The residue to look at first on this target is a phenylalanine: it sits on a helix, in the middle of a greasy patch that also offers a second phenylalanine, leucines and two cysteines, with acidic side chains around the rim. The target is a MerR family transcriptional regulator from unclassified Clostridioides (possibly just one domain of it), and the binder is a nanobody. Nothing here has been measured: the structures, and every gain, loss or tie, are computational estimates, and whether any design really binds is unknown.

Target sequence: MKYPMDDVSKITNISSSSIRFYEEKDLLLSISSKPSGVRYFCEEDIERLTFIKDLKNAGLSIKDIHECFHLCDMGDDTIDKRIQLFQ
Starting nanobody: QVQLVESGGGLVQAGGSLRLSCAASGSLRNILALGWYRQAPGKQRELVATILVNGRLVYADSVKGRFTISRDNAKNTVYLQMNSLKPEDTAVYYCRHLTLKGRTLTTYWGQGTQVTVSS

Folding the sequences together gives this model.
């Protein structure tokens, strides 16, 4: 299902400007009709935004959050190989 | 299909300690985050603590210095050590795991375990 910006903002309780900022930082999957400027978001974007909101509320920077998404995109078993905090 | 099973909840006096465990019944790959949330009656579910894919430990301000999250990879188990418990910590505690494979974010929740802190 695709959601316009206003619906996503209401569902997540995140401002439209913050959502645009996260999009600019490549944290979302959003589908944009670039000539019109209309943005659509998928269900995964809502889940990503909720995760981002929780971490931001706990004091993490956007850079920290971006790194987490990037690490998962790079590696098939990233948490098992790259950082083994308790091994 | 992965199932998360929490244990270790219960009733404890203020100032006491509890240790929660979250065992995963299956193999999880592409782990983005492992952690704990809690929900008190009439309140929204809130983040308590999480271990991120980069190994960073994250805590809510309300629990910093009192709670410690850890992981035993051999047992596929995540722990929450809760010290200096307060009545305000009373809630159902949920284990939550996130995986991210490509564009797909998948959320796994446990059934919850009750923690009650008496004054």
């Amino acid at each position: 299902m695709k959601y316009p910006m206003d619906d996503v903002s209401k569902i997540t309780n995140i401002s439209s400007s913050s959502i645009r900022f996260y999009e600019e930082k490549d944290l979302l999957l959003s589908i944009s009709s670039k000539p019109s400027g209309v943005r659509y978001f998928c269900e995964e974007d809502i889940e990503r935004l909720t995760f981002i909101k929780d971490l931001k509320n706990a004091g993490l920077s956007i850079k920290d959050i971006h790194e987490c998404f990037h690490l998962c995109d790079m590696g098939d078993d990233t948490i098992d190989k790259r950082i083994q905090l308790f091994q | 299909q992965v199932q998360l099973v929490e244990s270790g909840g219960g009733l404890v006096q203020a100032g006491g300690s509890l240790r929660l465990s979250c065992a995963a019944s299956g193999s999880l790959r592409n782990i983005l985050a492992l952690g704990w949330y809690r929900q008190a009656p009439g309140k929204q579910r809130e983040l308590v603590a999480t271990i991120l894919v980069n190994g960073r430990l994250v805590y809510a301000d309300s629990v910093k210095g009192r709670f410690t999250i850890s992981r035993d990879n051999a047992k596929n188990t995540v722990y929450l050590q809760m010290n200096s418990l307060k009545p305000e910590d009373t809630a159902v505690y949920y284990c939550r795991h996130l995986t991210l494979k490509g564009r797909t974010l998948t959320t796994y929740w446990g059934q919850g375990t009750q923690v009650t802190v008496s004054s």

Numbering runs sequentially along each chain, so it isn't Kabat. That phenylalanine is the target's Phe51. In the starting model, the binder's Leu32 (CDR1), Ala33 (CDR1), Leu52 (CDR2) and Leu98 (CDR3) all sit against it. Leu32 and Leu100 (CDR3) also cover the target's Phe69 and Cys72. On the rim, the binder's Arg56 (CDR2) pairs with the target's Asp64, and Tyr37 (framework) hydrogen-bonds to its Asp54.

The L57Y/T107A variant — predicted no gain, no loss, so the start stays the best design so far. In CDR2, Leu57 has no steady partner, and Tyr57 only grazes the target's Phe86. In CDR3, Ala107 touches Glu47 as lightly as Thr107 did. The likely reason is that neither new side chain finds much to hold.

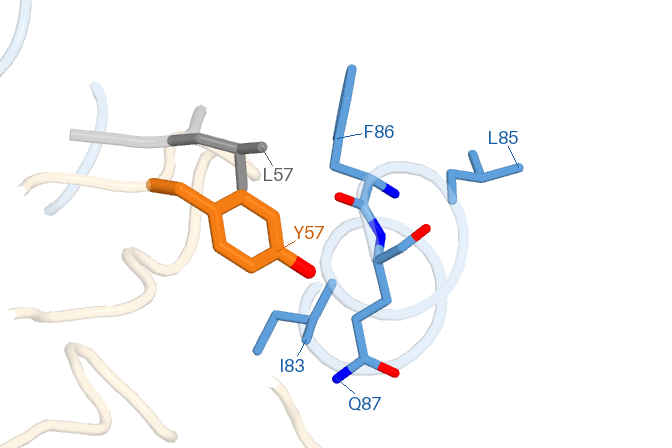
L57Y in close-up, with the target's Ile83, Leu85, Phe86 and Gln87; old side chain gray, new one orange, target residues blue. Only one of the repeated predictions is pictured each time, with dashes for its possible hydrogen bonds; only those that persist from model to model count as bonds in the text.

The V53F variant, set against the best design so far, is predicted to be an equivalent binder of the target, and isn't carried forward. Val53 in CDR2 lies on the target's Cys68, Leu71 and Cys72, and Phe53 covers the same three. Meanwhile the binder's Leu32 loses Phe69, and Leu52 loses Phe51 and Leu55. Perhaps the larger ring costs its neighbors about what it brings.

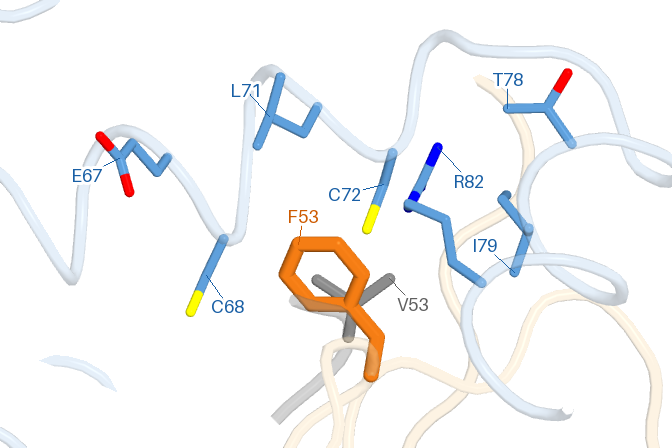
V53F in close-up, with the target's Cys68, Leu71 and Cys72 among the residues drawn.

Computed I31A/T50W vs. the best design so far: outcome negative for binding, so both mutations are dropped. Ile31 in CDR1 only brushed the target's Cys72, and Ala31 loses even that. Thr50 in CDR2 had a light touch on Leu55, while Trp50 now lies on Phe51. The binder's Arg96 also gains a salt bridge with Glu47. The contacts don't explain the loss, and the pair can't be separated here.

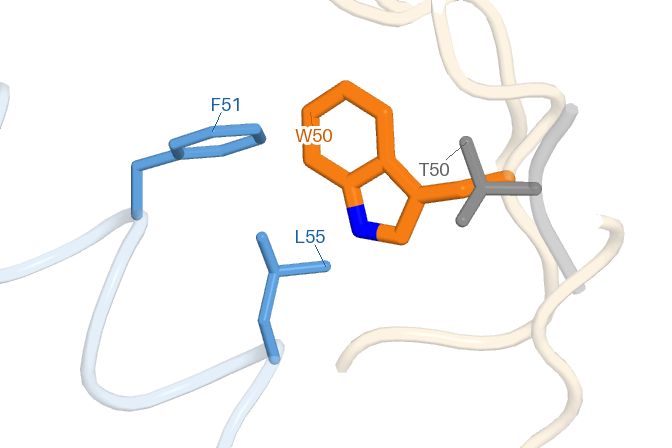
T50W in close-up, with the target's Phe51 and Leu55.

The T104R/T107S variant — a keeper, predicted to bind the target better, and now the best design so far. Both positions are in CDR3. Arg104 only skims the target's Glu44, as Thr104 did, whereas Ser107 hydrogen-bonds to Glu47, which Thr107 merely touched. That new polar contact with an acidic residue may be what helps, but the two mutations came together.

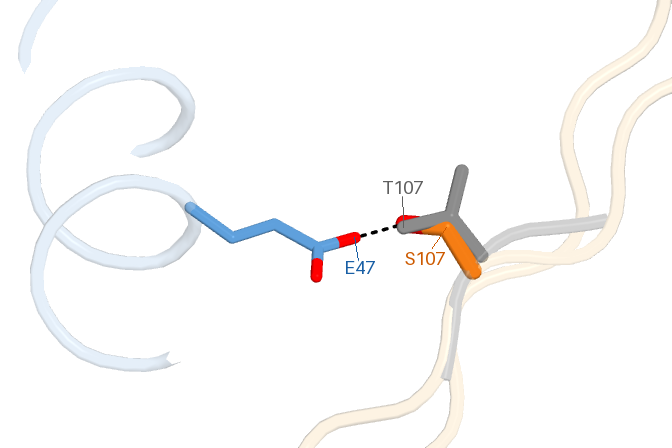
T107S in close-up, with the target's Glu47.

The R56I/T106S variant, set against the best design so far, is predicted to be an equivalent binder of the target, so Arg56 and Thr106 stay. Arg56 rests on the target's Leu60 and pairs with Asp64. Ile56 gives up the charge pair but still covers Leu60 and the Asp64 side chain. Ser106, in CDR3, has no steady contact, like Thr106 before it. Presumably the greasy contact makes up for the lost salt bridge.

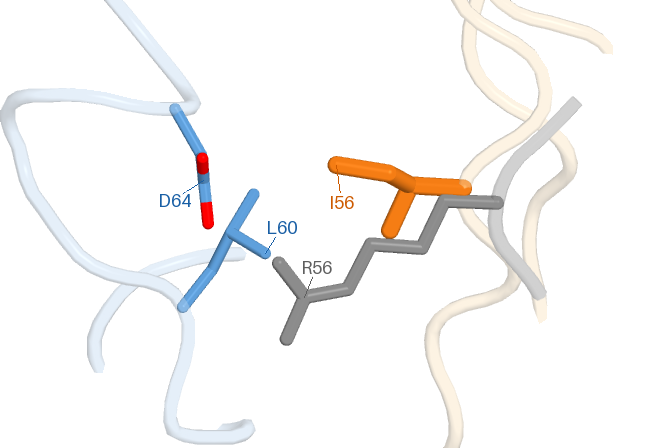
R56I in close-up, with the target's Leu60 and Asp64.

Computed N54D vs. the best design so far: outcome flat for binding, and Asn54 is kept. This CDR2 residue lightly touches the target's Cys68 and Leu71, and Asp54 does the same. The binder's Arg56 shifts its packing from Leu60 to Asp64. A new negative charge probably matters little where contact is this slight.

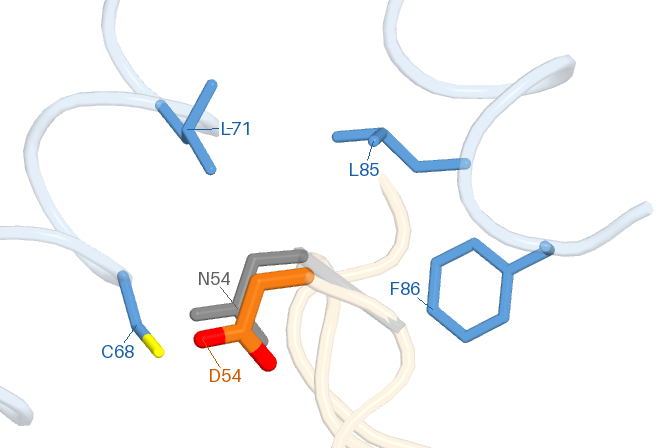
N54D in close-up, with the target's Cys68, Leu71, Leu85 and Phe86.

The L52I/R103L variant — drop; predicted to bind the target far worse. Ile52 in CDR2 keeps the target's Cys68 but loses Leu55. In CDR3, Leu103 still lies on Leu29 and keeps its backbone hydrogen bond to Arg48, but the bond Arg103's side chain made to the backbone of Leu29 is gone, as a leucine side chain can't form one. Either loss could contribute, and this design doesn't say which dominates.

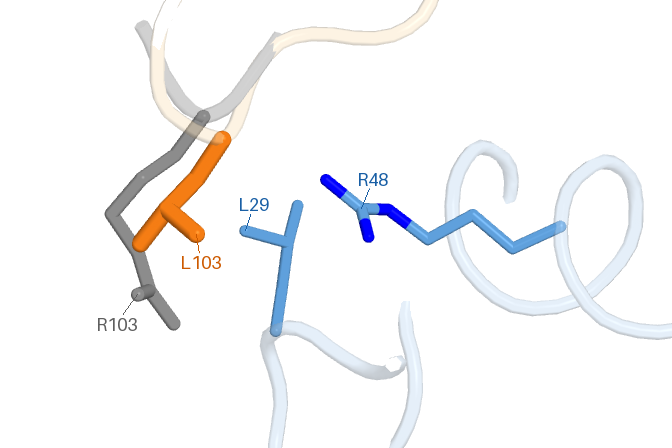
R103L in close-up, the old binder laid onto the new pose, with the target's Leu29 and Arg48.

The I31V variant, set against the best design so far, is predicted to be an equivalent binder of the target, so Ile31 stays. Both side chains just brush the target's Cys72. Trimming a little grease at such a marginal contact would be expected to change little.

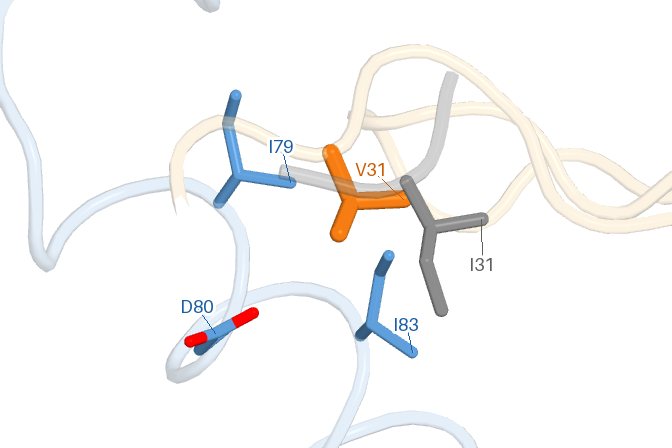
I31V in close-up, with the target's Ile79, Asp80 and Ile83.

Computed L98I/R104T vs. the best design so far: outcome flat for binding, and neither mutation is carried forward. In CDR3, Ile98 covers the target's Phe51 just as Leu98 did, and the two side chains are alike in size and greasiness. Thr104, a return to the starting residue, skims Glu44 and now Arg48. With Ser107 still in place, this hints that Arg104 contributes little, though L98I came along with the change.

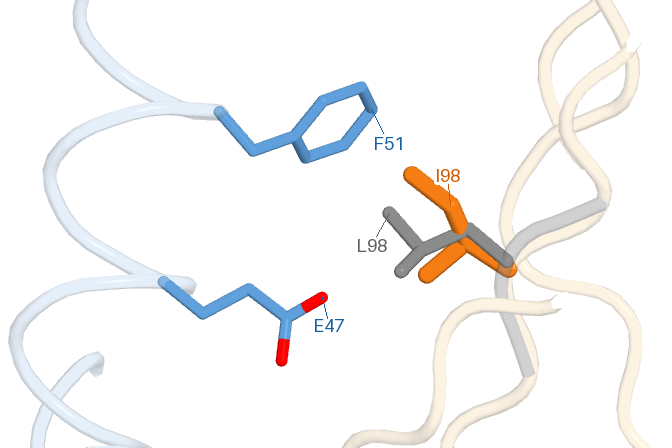
L98I in close-up, with the target's Glu47 and Phe51.

The I31S variant — predicted no gain, no loss, and Ile31 stays again. Ser31 is smaller and polar, yet it keeps the same faint touch on the target's Cys72. The inference is that this CDR1 position sits too far out for its greasiness to count.

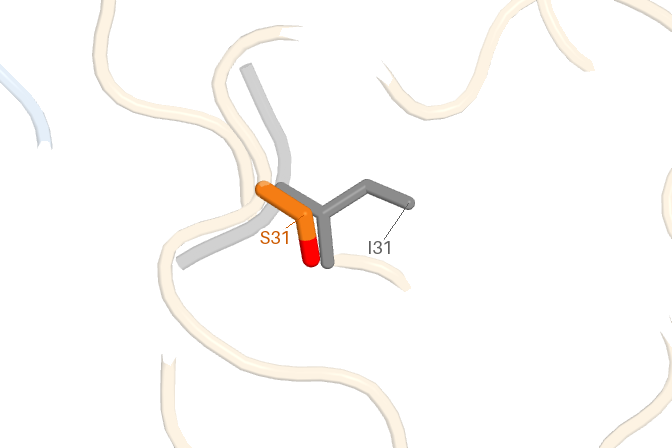
I31S in close-up, with no target residue close enough to be drawn.

The G102N variant, set against the best design so far, is predicted to be a stronger binder of the target, and becomes the new best. Gly102 in CDR3 hardly touched the target's Asp73, while Asn102 makes a backbone hydrogen bond to it. Next door, Arg103 gains a salt bridge with Asp26, and Val53 lets go of Leu71. As the only mutation here, G102N gets the credit, probably by settling this stretch of the loop against the two acidic residues.

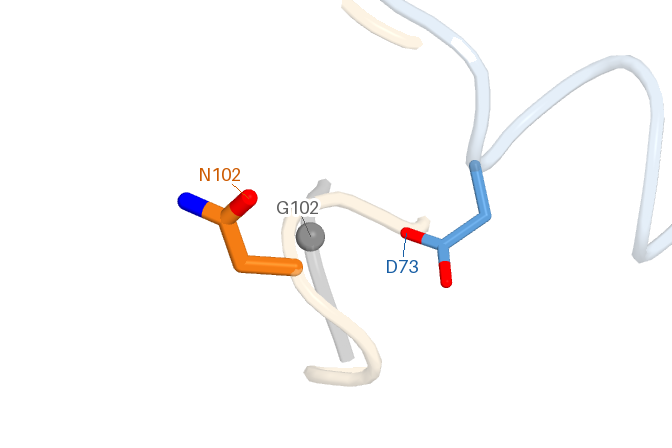
G102N in close-up, with the target's Asp73.

Computed R29T/L98I/L105F vs. the best design so far: outcome positive for binding, and all three mutations are carried forward. In CDR1, Arg29 had a light touch on the target's Asp80 that Thr29 lacks, while nearby Asn30 gains a hydrogen bond to the backbone of Cys72. In CDR3, Ile98 holds Phe51 as before. Phe105 keeps Leu105's contacts with Glu44, Glu47 and Arg48 and adds Phe51 and Phe69. The larger aromatic surface is a plausible source of the gain, but the three aren't separated.

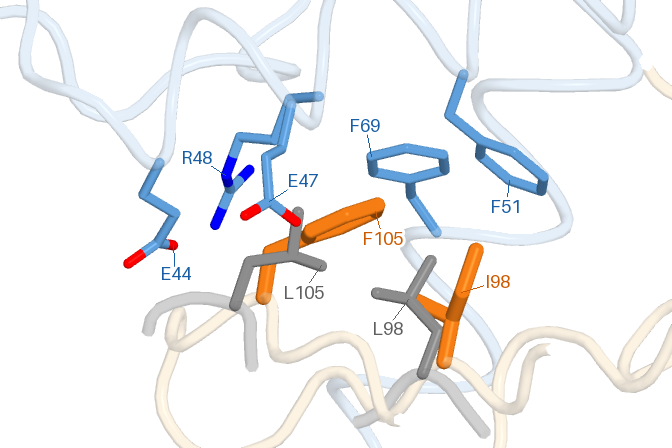
L105F and L98I in close-up, with the target's Glu44, Glu47, Arg48, Phe51 and Phe69.

The A33I/N54F/L100H variant — drop; predicted to bind the target far worse. Ile33 stays on the target's Phe51, and Phe54 now lies on Leu71. His100 hydrogen-bonds to Asp73 but leaves Phe69. Leu32 also loses Phe51 and Cys68, and Asn30 loses its bond to Cys72. Three binder arginines gain salt bridges, which evidently don't compensate. Lost greasy cover is the likely problem, but no single mutation can be blamed.

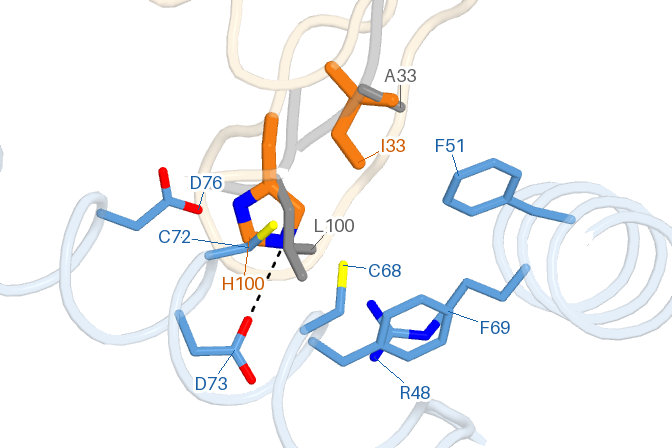
L100H and A33I in close-up, with the target's Phe51, Phe69, Cys72 and Asp73 among the residues drawn.

The R56L/N102R variant, set against the best design so far, is predicted to be an equivalent binder of the target, so Arg56 and Asn102 remain. Leu56 keeps the target's Leu60 but loses the salt bridge with Asp64. Arg102 makes the same backbone hydrogen bond to Asp73 as Asn102, which may be why that swap is tolerated.

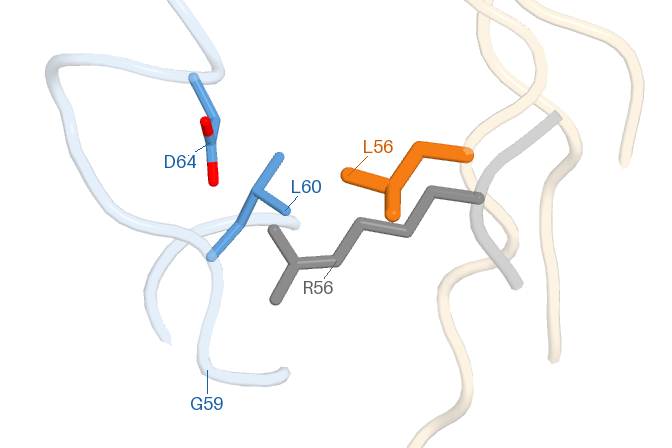
R56L in close-up, with the target's Gly59, Leu60 and Asp64.

Computed R103N vs. the best design so far: outcome flat for binding, and Arg103 is kept. Asn103 loses the salt bridge with the target's Asp26 and the hydrogen bond to the backbone of Leu28. It still lies on Leu29, keeps its backbone bonds to Arg48 and Asp73, and adds a hydrogen bond to Arg48. One polar side chain seems to stand in for another.

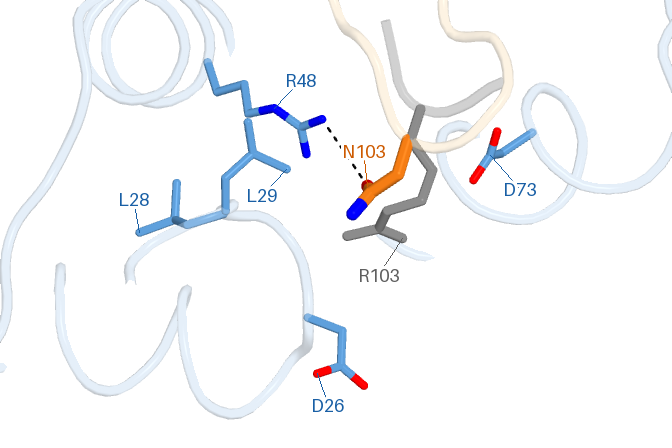
R103N in close-up, with the target's Asp26, Leu28, Leu29, Arg48 and Asp73.

The R56H variant — predicted no gain, no loss, and Arg56 stays. His56 has no steady contact with the target, so both Leu60 and the Asp64 salt bridge are lost. Asn54 picks up Cys68, which may offset a little. The simplest inference is that Arg56 was contributing little.

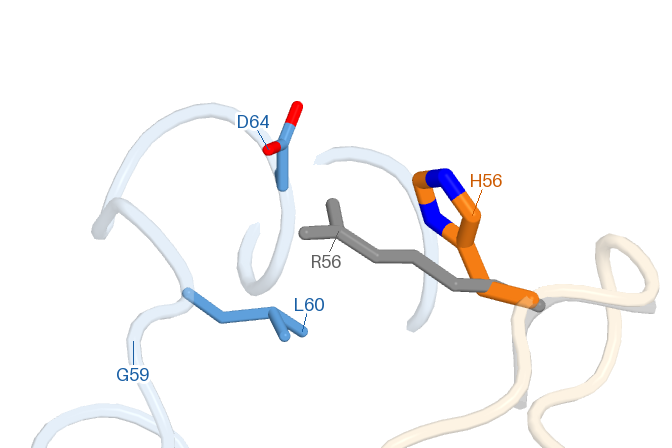
R56H in close-up, with the target's Gly59, Leu60 and Asp64.

The overall best is therefore the design carrying R29T, L98I, G102N, T104R, L105F and T107S, predicted to bind far better than the start.

Final nanobody: QVQLVESGGGLVQAGGSLRLSCAASGSLTNILALGWYRQAPGKQRELVATILVNGRLVYADSVKGRFTISRDNAKNTVYLQMNSLKPEDTAVYYCRHITLKNRRFTSYWGQGTQVTVSS

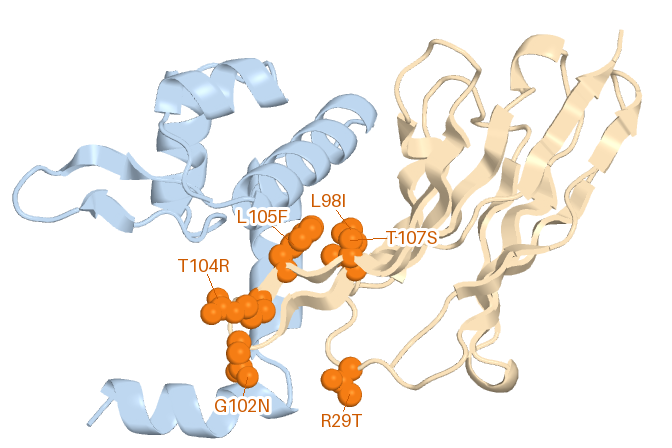
The whole final complex, target pale blue and binder pale orange, with the side chains that differ from the start as orange spheres.

So what does this target want? The predictions favor a greasy core over Phe51, Phe69 and Cys72. Binder positions 32, 98, 100 and 105 supply it. Leucine or isoleucine serves at 98, and phenylalanine at 105 looks promising, though it was only tried in company. Keep leucine at 100, and be wary of isoleucine at 52; both warnings come from combined mutations.

Around that core, give the acidic rim hydrogen bonds. Asparagine at 102 has the cleanest support, being better than glycine on its own, and arginine looks equivalent there. Serine at 107 is a good bet for Glu47, and alanine there brought no gain. At 103, arginine or asparagine will do, while leucine appeared only in a design that did far worse.

Don't spend much effort on 31, where valine and serine both tie with isoleucine, or on 56, where even losing the salt bridge with Asp64 costs nothing in the predictions. Avoid assuming that a new contact pays for itself: tryptophan at 50 and phenylalanine at 54 both gained one in designs that got worse.